Binding a bacterial formylmethanofuran dehydrogenase subunit E family protein

The chemical problem at this site was a mixed surface: strands and loops on which acids, bases and histidines lay among exposed hydrophobic side chains. A binder had to cover the greasy parts without stranding the polar groups away from water. The target was a bacterial protein of the formylmethanofuran dehydrogenase subunit E family, or possibly one domain of it.

Target sequence: MRTSNFVMTAGMAHRFAKVWVVMAICGFAPAPAGADELATKSAAAGDAATSRSHAGRNEWNRGREPKDWWNEIENRHGHVGPWNVLGYRMGKAILRECKAEWGDHSVVVTSHIPMRMPYSCILDGLAVGTGNSEGRLDLKSAEVASVEFMHISARPVDRSAKGVVLKPNPAFIRKIEGGTVKDLDRFSKDCEDAPEGELFSITSLPPGNAP

Starting 66-residue minibinder: MSLKEKAARALTGGDPDVSGAEVFKKIFGVVKDSIKAWIKRNKDNMNPEQKETAEAFKELLKESKK

Computed backbone of the complex, before any changes:
């Protein structure tokens, strides 16, 4: 029984339809309210496929922000280090500055870092701090040539909205780079407790009118 | 590839989300002091790729003074 003619919806170009279906649990694909603007171009849901329950209930990660973010980092990363906590703190600041809710898929976050440890550990902190993920393409990385060039950018999917760039404070980076495994817990707590301005600067970016 | 394009790749990793001229100017401004420190710290110990990157940044720094 094959009734997936709906595959042609991409070719139907903006014929209205609501299709978000994941089988095994019968399809999936709903977008949160903010993502309606992204999806209106070609929602073609044909017949009954739009009724799949997971499709309607998965408004991205809304409502799933962990209460214990430290434990969530540990589950994802295997331990908690200062680079994870820095990423978490930056993720929370990004949500605030972009007026986004945790996990709502309304902001694309890109980490411009050397793609090696320990710098890559920022990504797991950003993931927990924002609810974004690489698999959803709302958490991305791009390799820069040196640690001095590190910065984290965030761009709302609403192209009329301003983005932000966060630049890690060089003094803080030098501090945690200079540590050893014995310093992990202490530097992680320092990063958790520090005022935001000791950790990074925040600068507004002009809106992205065209990608 | 022009020196400006090489510098932009070094800062952005080729990320298209920060490719617009006004956005890049803001990014460069945010990272500018770190770029200067990087050039100073490595001036006597650069491999050929780093030398090209440093020259590209020096050109952007000269233009930012205008």
């Amino acid at each position: 029984m094959r009734t997936s003619n709906f595959v042609m919806t991409a070719g139907m170009a903006h014929r209205f339809a609501k299709v978000w279906v994941v089988m095994a649990i019968c399809g999936f694909a709903p977008a949160p309210a903010g993502a309606d603007e992204l999806a209106t171009k070609s929602a073609a849901a044909g017949d009954a496929a739009t009724s799949r329950s997971h499709a309607g209930r998965n408004e991205w990660n809304r409502g799933r922000e962990p209460k214990d973010w430290w434990n969530e980092i540990e589950n994802r990363h295997g331990h908690v280090g200062p680079w994870n906590v820095l990423g978490y703190r930056m993720g929370k600041a990004i949500l605030r500055e972009c007026k986004a809710e945790w996990g709502d898929h309304s902001v694309v976050v890109t980490s411009h870092i050397p793609m090696r440890m320990p710098y890559s550990c920022i990504l797991d902190g950003l993931a927990v701090g924002t609810g974004n993920s690489e698999g959803r393409l709302d958490l991305k990385s791009a390799e820069v040539a040196s640690v001095e060039f590190m910065h984290i950018s965030a761009r709302p999917v609403d192209r009329s909205a301003k983005g932000v760039v966060l630049k890690p404070n060089p003094a803080f980076i030098r501090k945690i780079e200079g540590g050893t495994v014995k310093d992990l817990d202490r530097f992680s707590k320092d990063c958790e407790d520090a005022p935001e301005g000791e950790l990074f600067s925040i600068t507004s970016l002009p809106p992205g009118n065209a990608p | 590839m022009s020196l400006k394009e090489k510098a932009a790749r070094a800062l952005t990793g080729g990320d298209p989300d920060v490719s617009g001229a006004e956005v890049f100017k803001k990014i460069f401004g945010v990272v500018k002091d770190s770029i200067k420190a990087w050039i100073k710290r490595n001036k006597d110990n650069m491999n050929p790729e780093q030398k090209e990157t440093a020259e590209a940044f020096k050109e952007l720094l000269k233009e930012s003074k205008k």

All structures and outcomes here came from computer prediction, and none was measured at the bench.

In the starting model, the binder's second helix ran from target L205 and P206, past H151 and K167, to E148. Binder L11, V31, I35, W38 and F57 gathered around target F149, while the loop after the first helix reached target H112, K140 and R155. Throughout, residues numbered above 100 belonged to the target and the rest to the binder. Each trial was made on, and compared with, the best design up to that point, called the current lead.

1. The first trial changed K to I at position 26 and S to D at position 34, both in the second helix, and came out ahead in the prediction. K26 had rested against target L205, whereas I26 covered P206 as well. D34 kept the serine's contact with target E148 and added a salt bridge to K167. Elsewhere E22 met P206, though some contacts lapsed, including D17's bridge to K140. A hydrocarbon on a nonpolar patch and an acid beside a lysine both made chemical sense, but neither could be credited alone. Both mutations were carried forward.

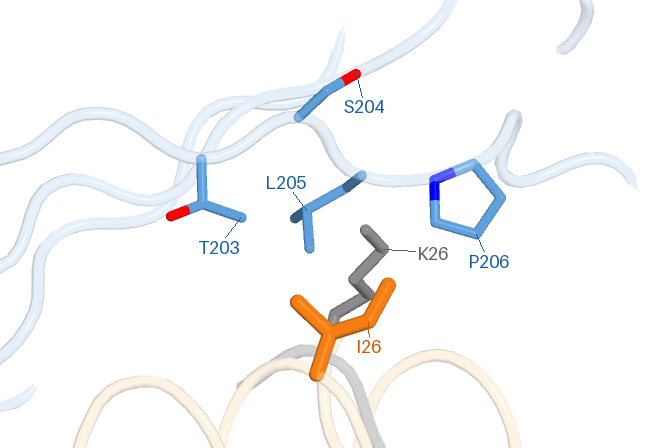
K to I at position 26, with the old side chain in gray, the new in orange, and target T203, S204, L205 and P206 in blue. The close-ups each come from a single predicted structure, whose polar contacts are dashed; the text follows the consensus of the predictions, so the two can differ.

2. With A to V at position 10, in the first helix, computed binding went down. The alanine's backbone had formed a hydrogen bond with the backbone of target A145; valine lost that bond and leaned on F149. Its branched side chain may have held the two main chains apart. Alanine stayed.

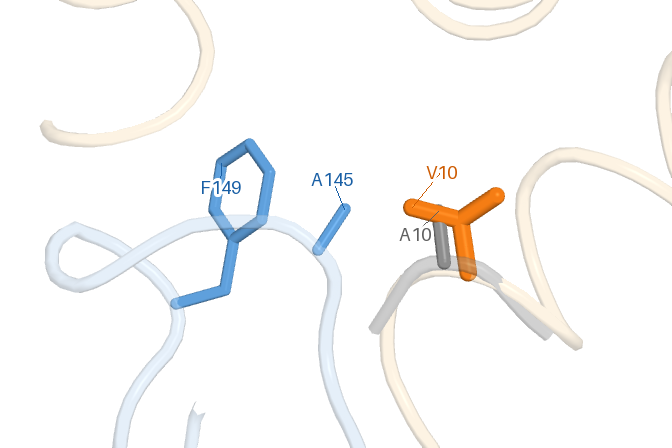
A to V at position 10, beside target A145 and F149.

3. Changing V to H at position 31, in the second helix, was predicted to boost binding. In the current lead, valine had simply touched target K167. Histidine settled among F149, H151 and K167, hydrogen bonding to the latter two and to the F149 backbone. A flat ring able to donate and accept hydrogen bonds seemed well suited to this partly polar spot. In the binder's loop, T12 gained a backbone hydrogen bond to target H112 and D17 regained K140, while D15's bond and V18's contact with H112 disappeared. H31 joined the current lead.

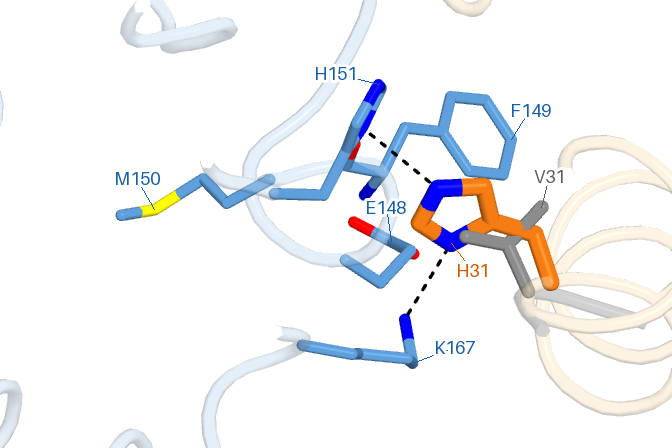
V to H at position 31, among target E148, F149, M150, H151 and K167.

4. The pairing of T to S at position 12 with W to Y at position 38 was strongly disfavored by the calculation. T12, in the first helix, had made a backbone hydrogen bond to target H112, and W38, in the second, had lain against F149. The mutant could not be placed reliably on the target, so its contacts offered no explanation. A smaller, more polar ring might have covered F149 less well, but the serine could also have contributed. Neither mutation was kept.

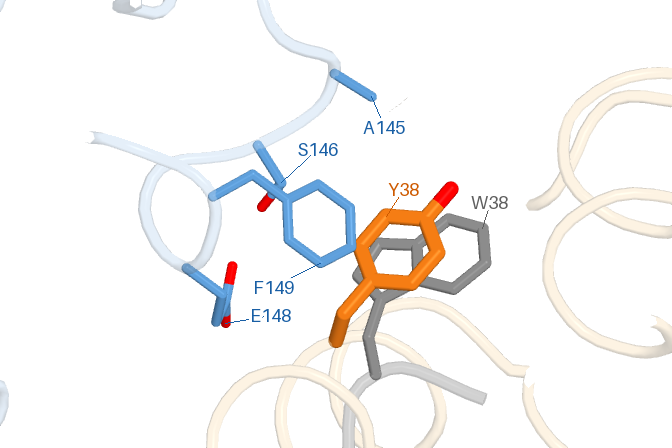
W to Y at position 38, with target A145, S146, E148 and F149.

5. The mutation V to D at position 23, in the second helix, gave a better predicted binder. Valine had sat against target P206, whereas aspartate formed a salt bridge with R155. D15 also recovered its hydrogen bond to target H112, although E22 left P206 and I27 left H151. Pairing with the arginine apparently outweighed the lost packing, perhaps because I26 already covered the proline. This design became the current lead.

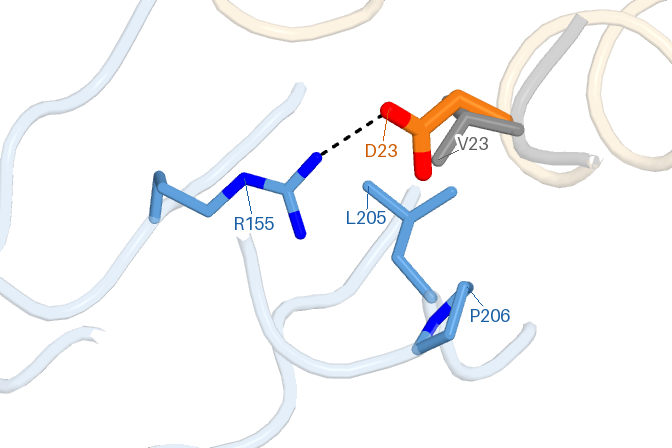
V to D at position 23, near target R155, L205 and P206.

6. This trial combined V to I at position 18 with H to N at position 31, and it came out behind in the prediction. V18, in the loop, had only grazed the target, and isoleucine made firmer contact with H112. N31 still touched target F149 and hydrogen bonded to K167, but lacked the histidine's hold on H151 and the F149 backbone. T12's bond to H112 also went. Losing the ring was a plausible cause, though the two mutations were not tested separately. Both were dropped.

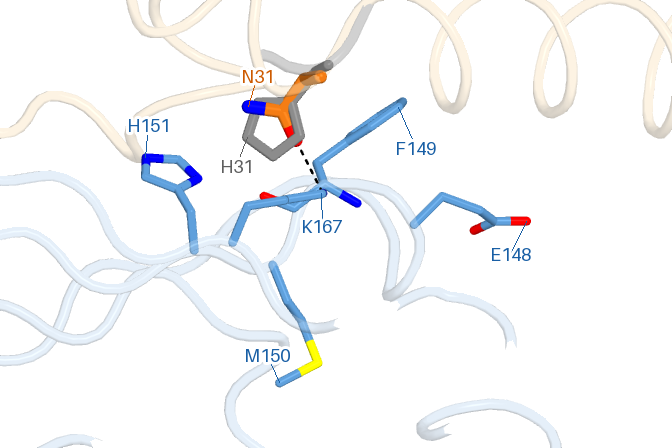
H to N at position 31, among target E148, F149, M150, H151 and K167.

7. T to V at position 12 was predicted to diminish binding. Threonine's backbone hydrogen bond to target H112 gave way to simple packing, and D17 lost its backbone hydrogen bond to R155. Valine has nearly the same shape as threonine but no hydroxyl, so that group may have helped position the adjoining loop. The current lead kept T12.

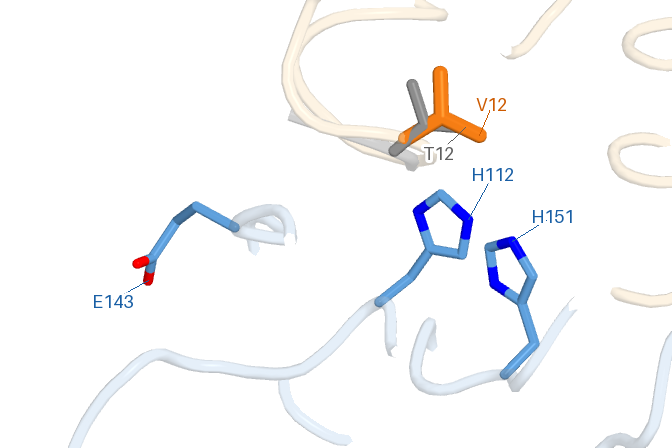
T to V at position 12, with the old binder laid onto the new pose near target H112, E143 and H151.

8. After V to I at position 30, in the second helix, computed binding was about the same. Valine had lain against target K167 and T203; isoleucine kept K167 and exchanged T203 for V165. The extra carbon seemed to relocate the packing without improving it, and valine remained.

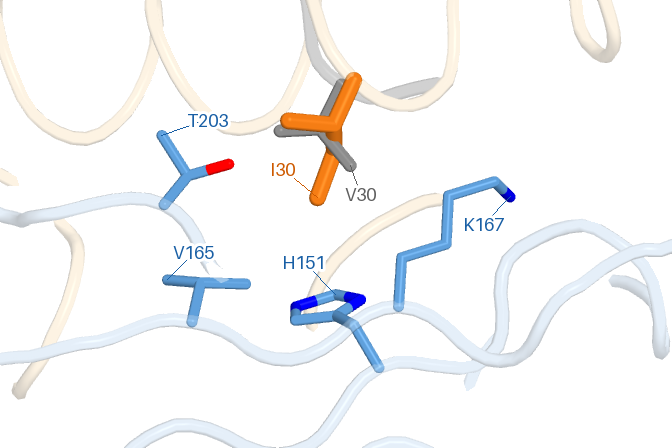
V to I at position 30, with target H151, V165, K167 and T203.

9. Two loop mutations, G to F at position 14 and S to V at position 19, finished roughly level with the current lead in the prediction. Neither original residue had held a lasting contact, and V19 made none either. F14 spread over target T110, H112 and A142, but D15 let go of H112 and D17 lost its bridge to K140. New packing, here and along the second helix, may have been offset by those polar losses. Neither mutation was adopted.

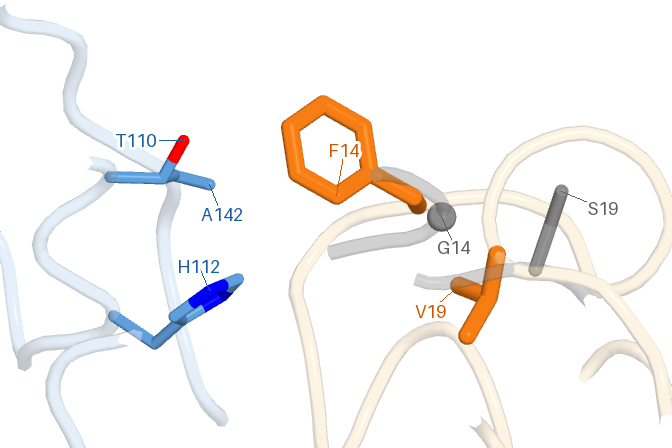
G to F at position 14 and S to V at position 19, with target T110, H112 and A142.

10. The calculation disfavored D to S at position 15, in the same loop. Aspartate had both rested on target H112 and hydrogen bonded to it, while serine found no stable partner. D17's backbone bond to target R155 vanished too. Serine was probably too short to replace the carboxylate, leaving the loop less well anchored. D15 was retained.

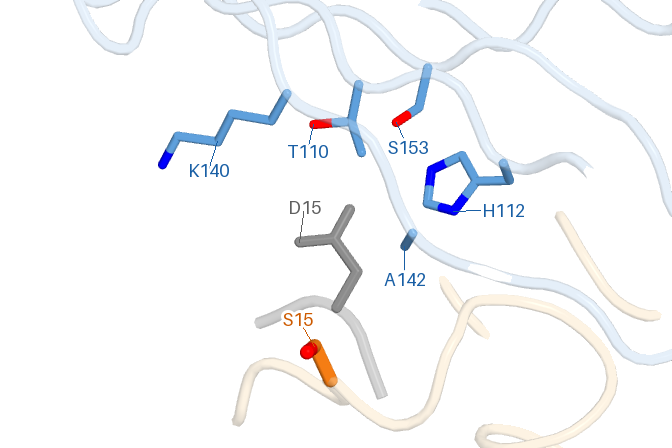
D to S at position 15, near target T110, H112, K140, A142 and S153.

11. Changing F to H at position 57, in the third helix, made a far poorer predicted binder. Phenylalanine had pressed against target F149, which histidine scarcely reached, and G13 lost its main-chain hydrogen bond to target E143. A smaller, polar ring likely weakened the hydrophobic cluster around F149, and perhaps the binder's own core. The mutation was discarded.

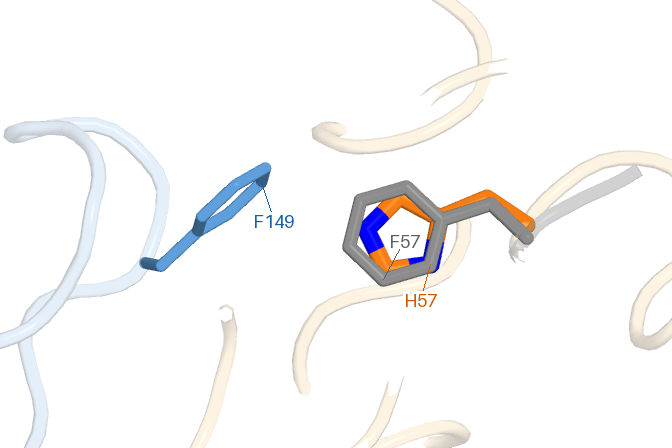
F to H at position 57, beside target F149.

12. A to V at position 10 was tried again, now alongside H31 and D23, and computed binding fell. Valine once more traded the backbone bond with target A145 for contact with F149, and this time G13's bond to E143 also broke. Added packing by D15 on A142 and D34 on F149 did not compensate. The repeat suggested that close backbone approach depended on a small side chain here, and A10 remained in place.

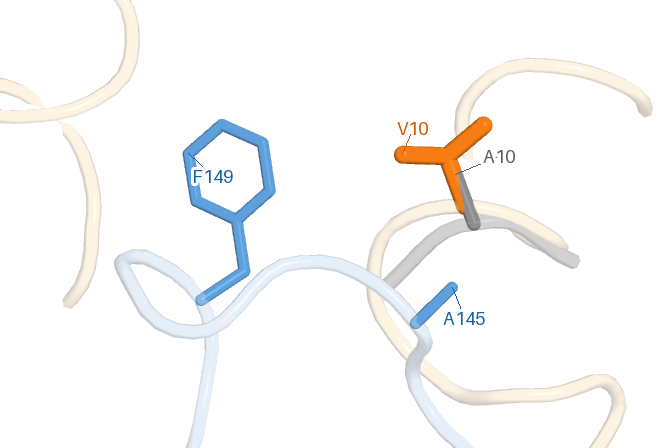
A to V at position 10, with target A145 and F149.

13. S to T at position 2 left predicted binding essentially unchanged. Neither residue, near the binder's amino terminus, engaged the target consistently. Farther off, E22 met target P206, I26 met T203, and T12 lost its bond to H112, shifts with no evident link to so mild a mutation. The current lead stood.

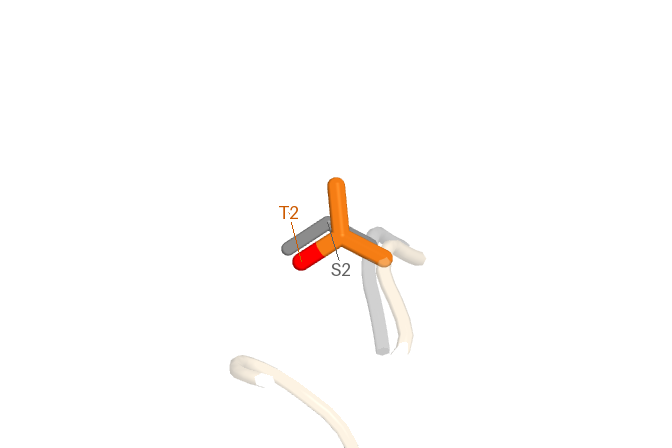
S to T at position 2, with no target residue close enough to draw.

14. The calculation was largely indifferent to N to T at position 47. In this loop between the second and third helices, neither side chain had a regular partner on the target, and no contacts changed elsewhere. One small polar residue apparently served as well as another, and asparagine stayed.

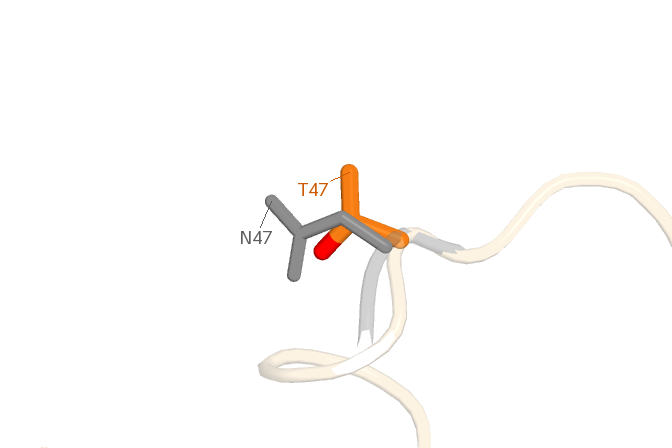
N to T at position 47, with no target residue near enough to appear.

15. Together, L to A at position 11 and D to L at position 34 came out far behind in the prediction. L11, in the first helix, had helped enclose target F149, while D34 had touched E148 and paired with K167. No dependable arrangement of the complex emerged for the mutant. Trimming the leucine could have opened a gap, and removing the acid could have left the lysine unpaired, but their shares of the loss were unknown. Both mutations were rejected.

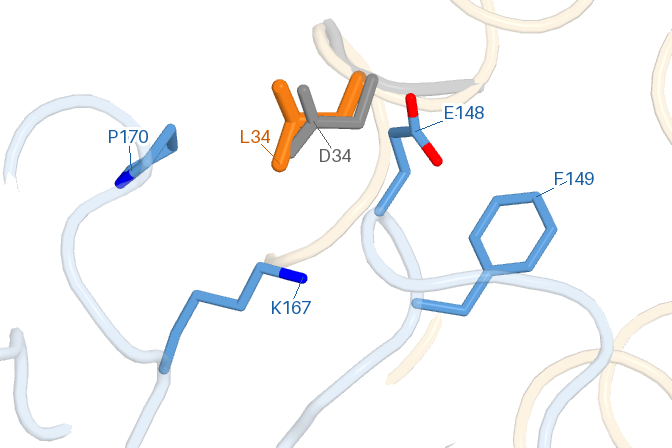
D to L at position 34, with target E148, F149, K167 and P170.

16. With G to L at position 13, in the loop after the first helix, computed binding dropped sharply. Glycine had bonded backbone to backbone with target E143; leucine lost this and merely brushed H151. The hydrogen bonds from D15 to H112 and D17 to R155 went as well, despite added packing along the second helix. Glycine probably allowed a turn or close approach that leucine could not, and it was kept.

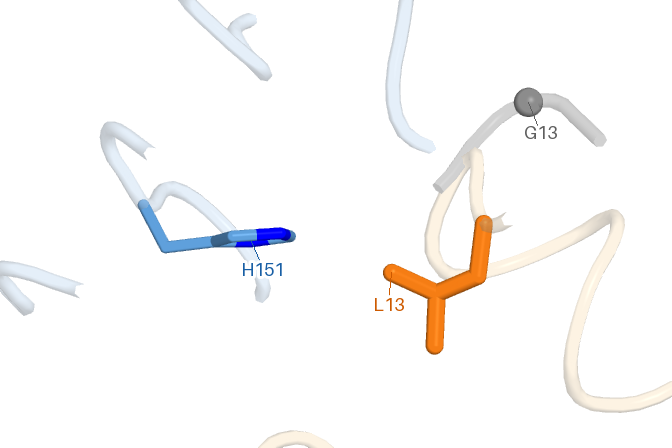
G to L at position 13, with the old binder laid onto the new pose near target H151.

17. D to N at position 17, also in that loop, yielded a poorer predicted binder. Aspartate had made a salt bridge with target K140 and a backbone hydrogen bond to R155. Asparagine sustained neither, and D15's bond to H112 lapsed. Because the two side chains were so similar in size, the missing charge was the likeliest cause. The mutation was not carried forward.

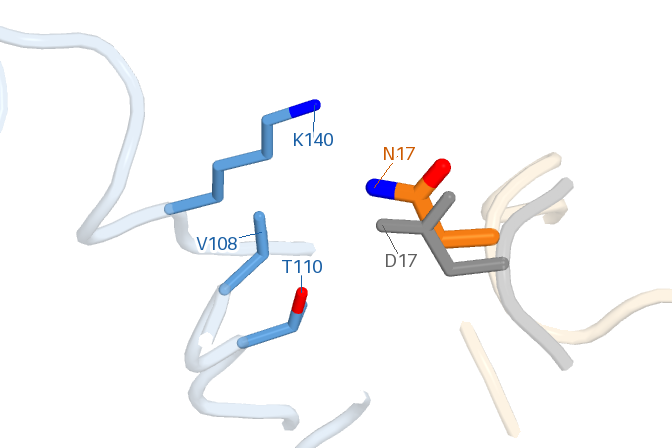
D to N at position 17, near target V108, T110 and K140.

The best design overall was the one from trial 5, carrying V to D at position 23, K to I at position 26, V to H at position 31 and S to D at position 34. It was a far better predicted binder than the start, and its interface was modelled with confidence.

Final sequence: MSLKEKAARALTGGDPDVSGAEDFKIIFGVHKDDIKAWIKRNKDNMNPEQKETAEAFKELLKESKK

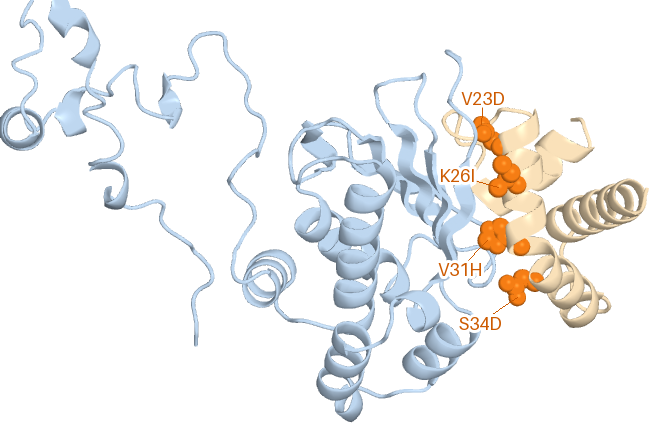
The whole final complex, with the target in pale blue, the binder in pale orange and the side chains that differed from the start as orange spheres.

The predictions favored a hydrophobic enclosure for target F149, built from binder L11, I35, W38 and F57. The evidence was most direct for F57, since L11 and W38 changed only in double mutants and I35 was never varied. Along the second helix, the favored design matched its neighbors in turn: an acid at 23 for target R155, aliphatic residues at 26 for L205 and P206 and at 30 beside K167, a hydrogen-bonding histidine at 31, an acid at 34 for K167, and arginine at 41 for E148.

Around the first helix and its loop, the predictions favored alanine at 10, threonine at 12 and glycine at 13 for backbone hydrogen bonds, with aspartates at 15 and 17 for target H112 and K140. Mild mutations at 2, 30 and 47 mattered little. The things to avoid, by these calculations, were bulk at 10 or 13, a polar ring at 57, loss of the loop's acids, and extra packing bought at the cost of backbone hydrogen bonds.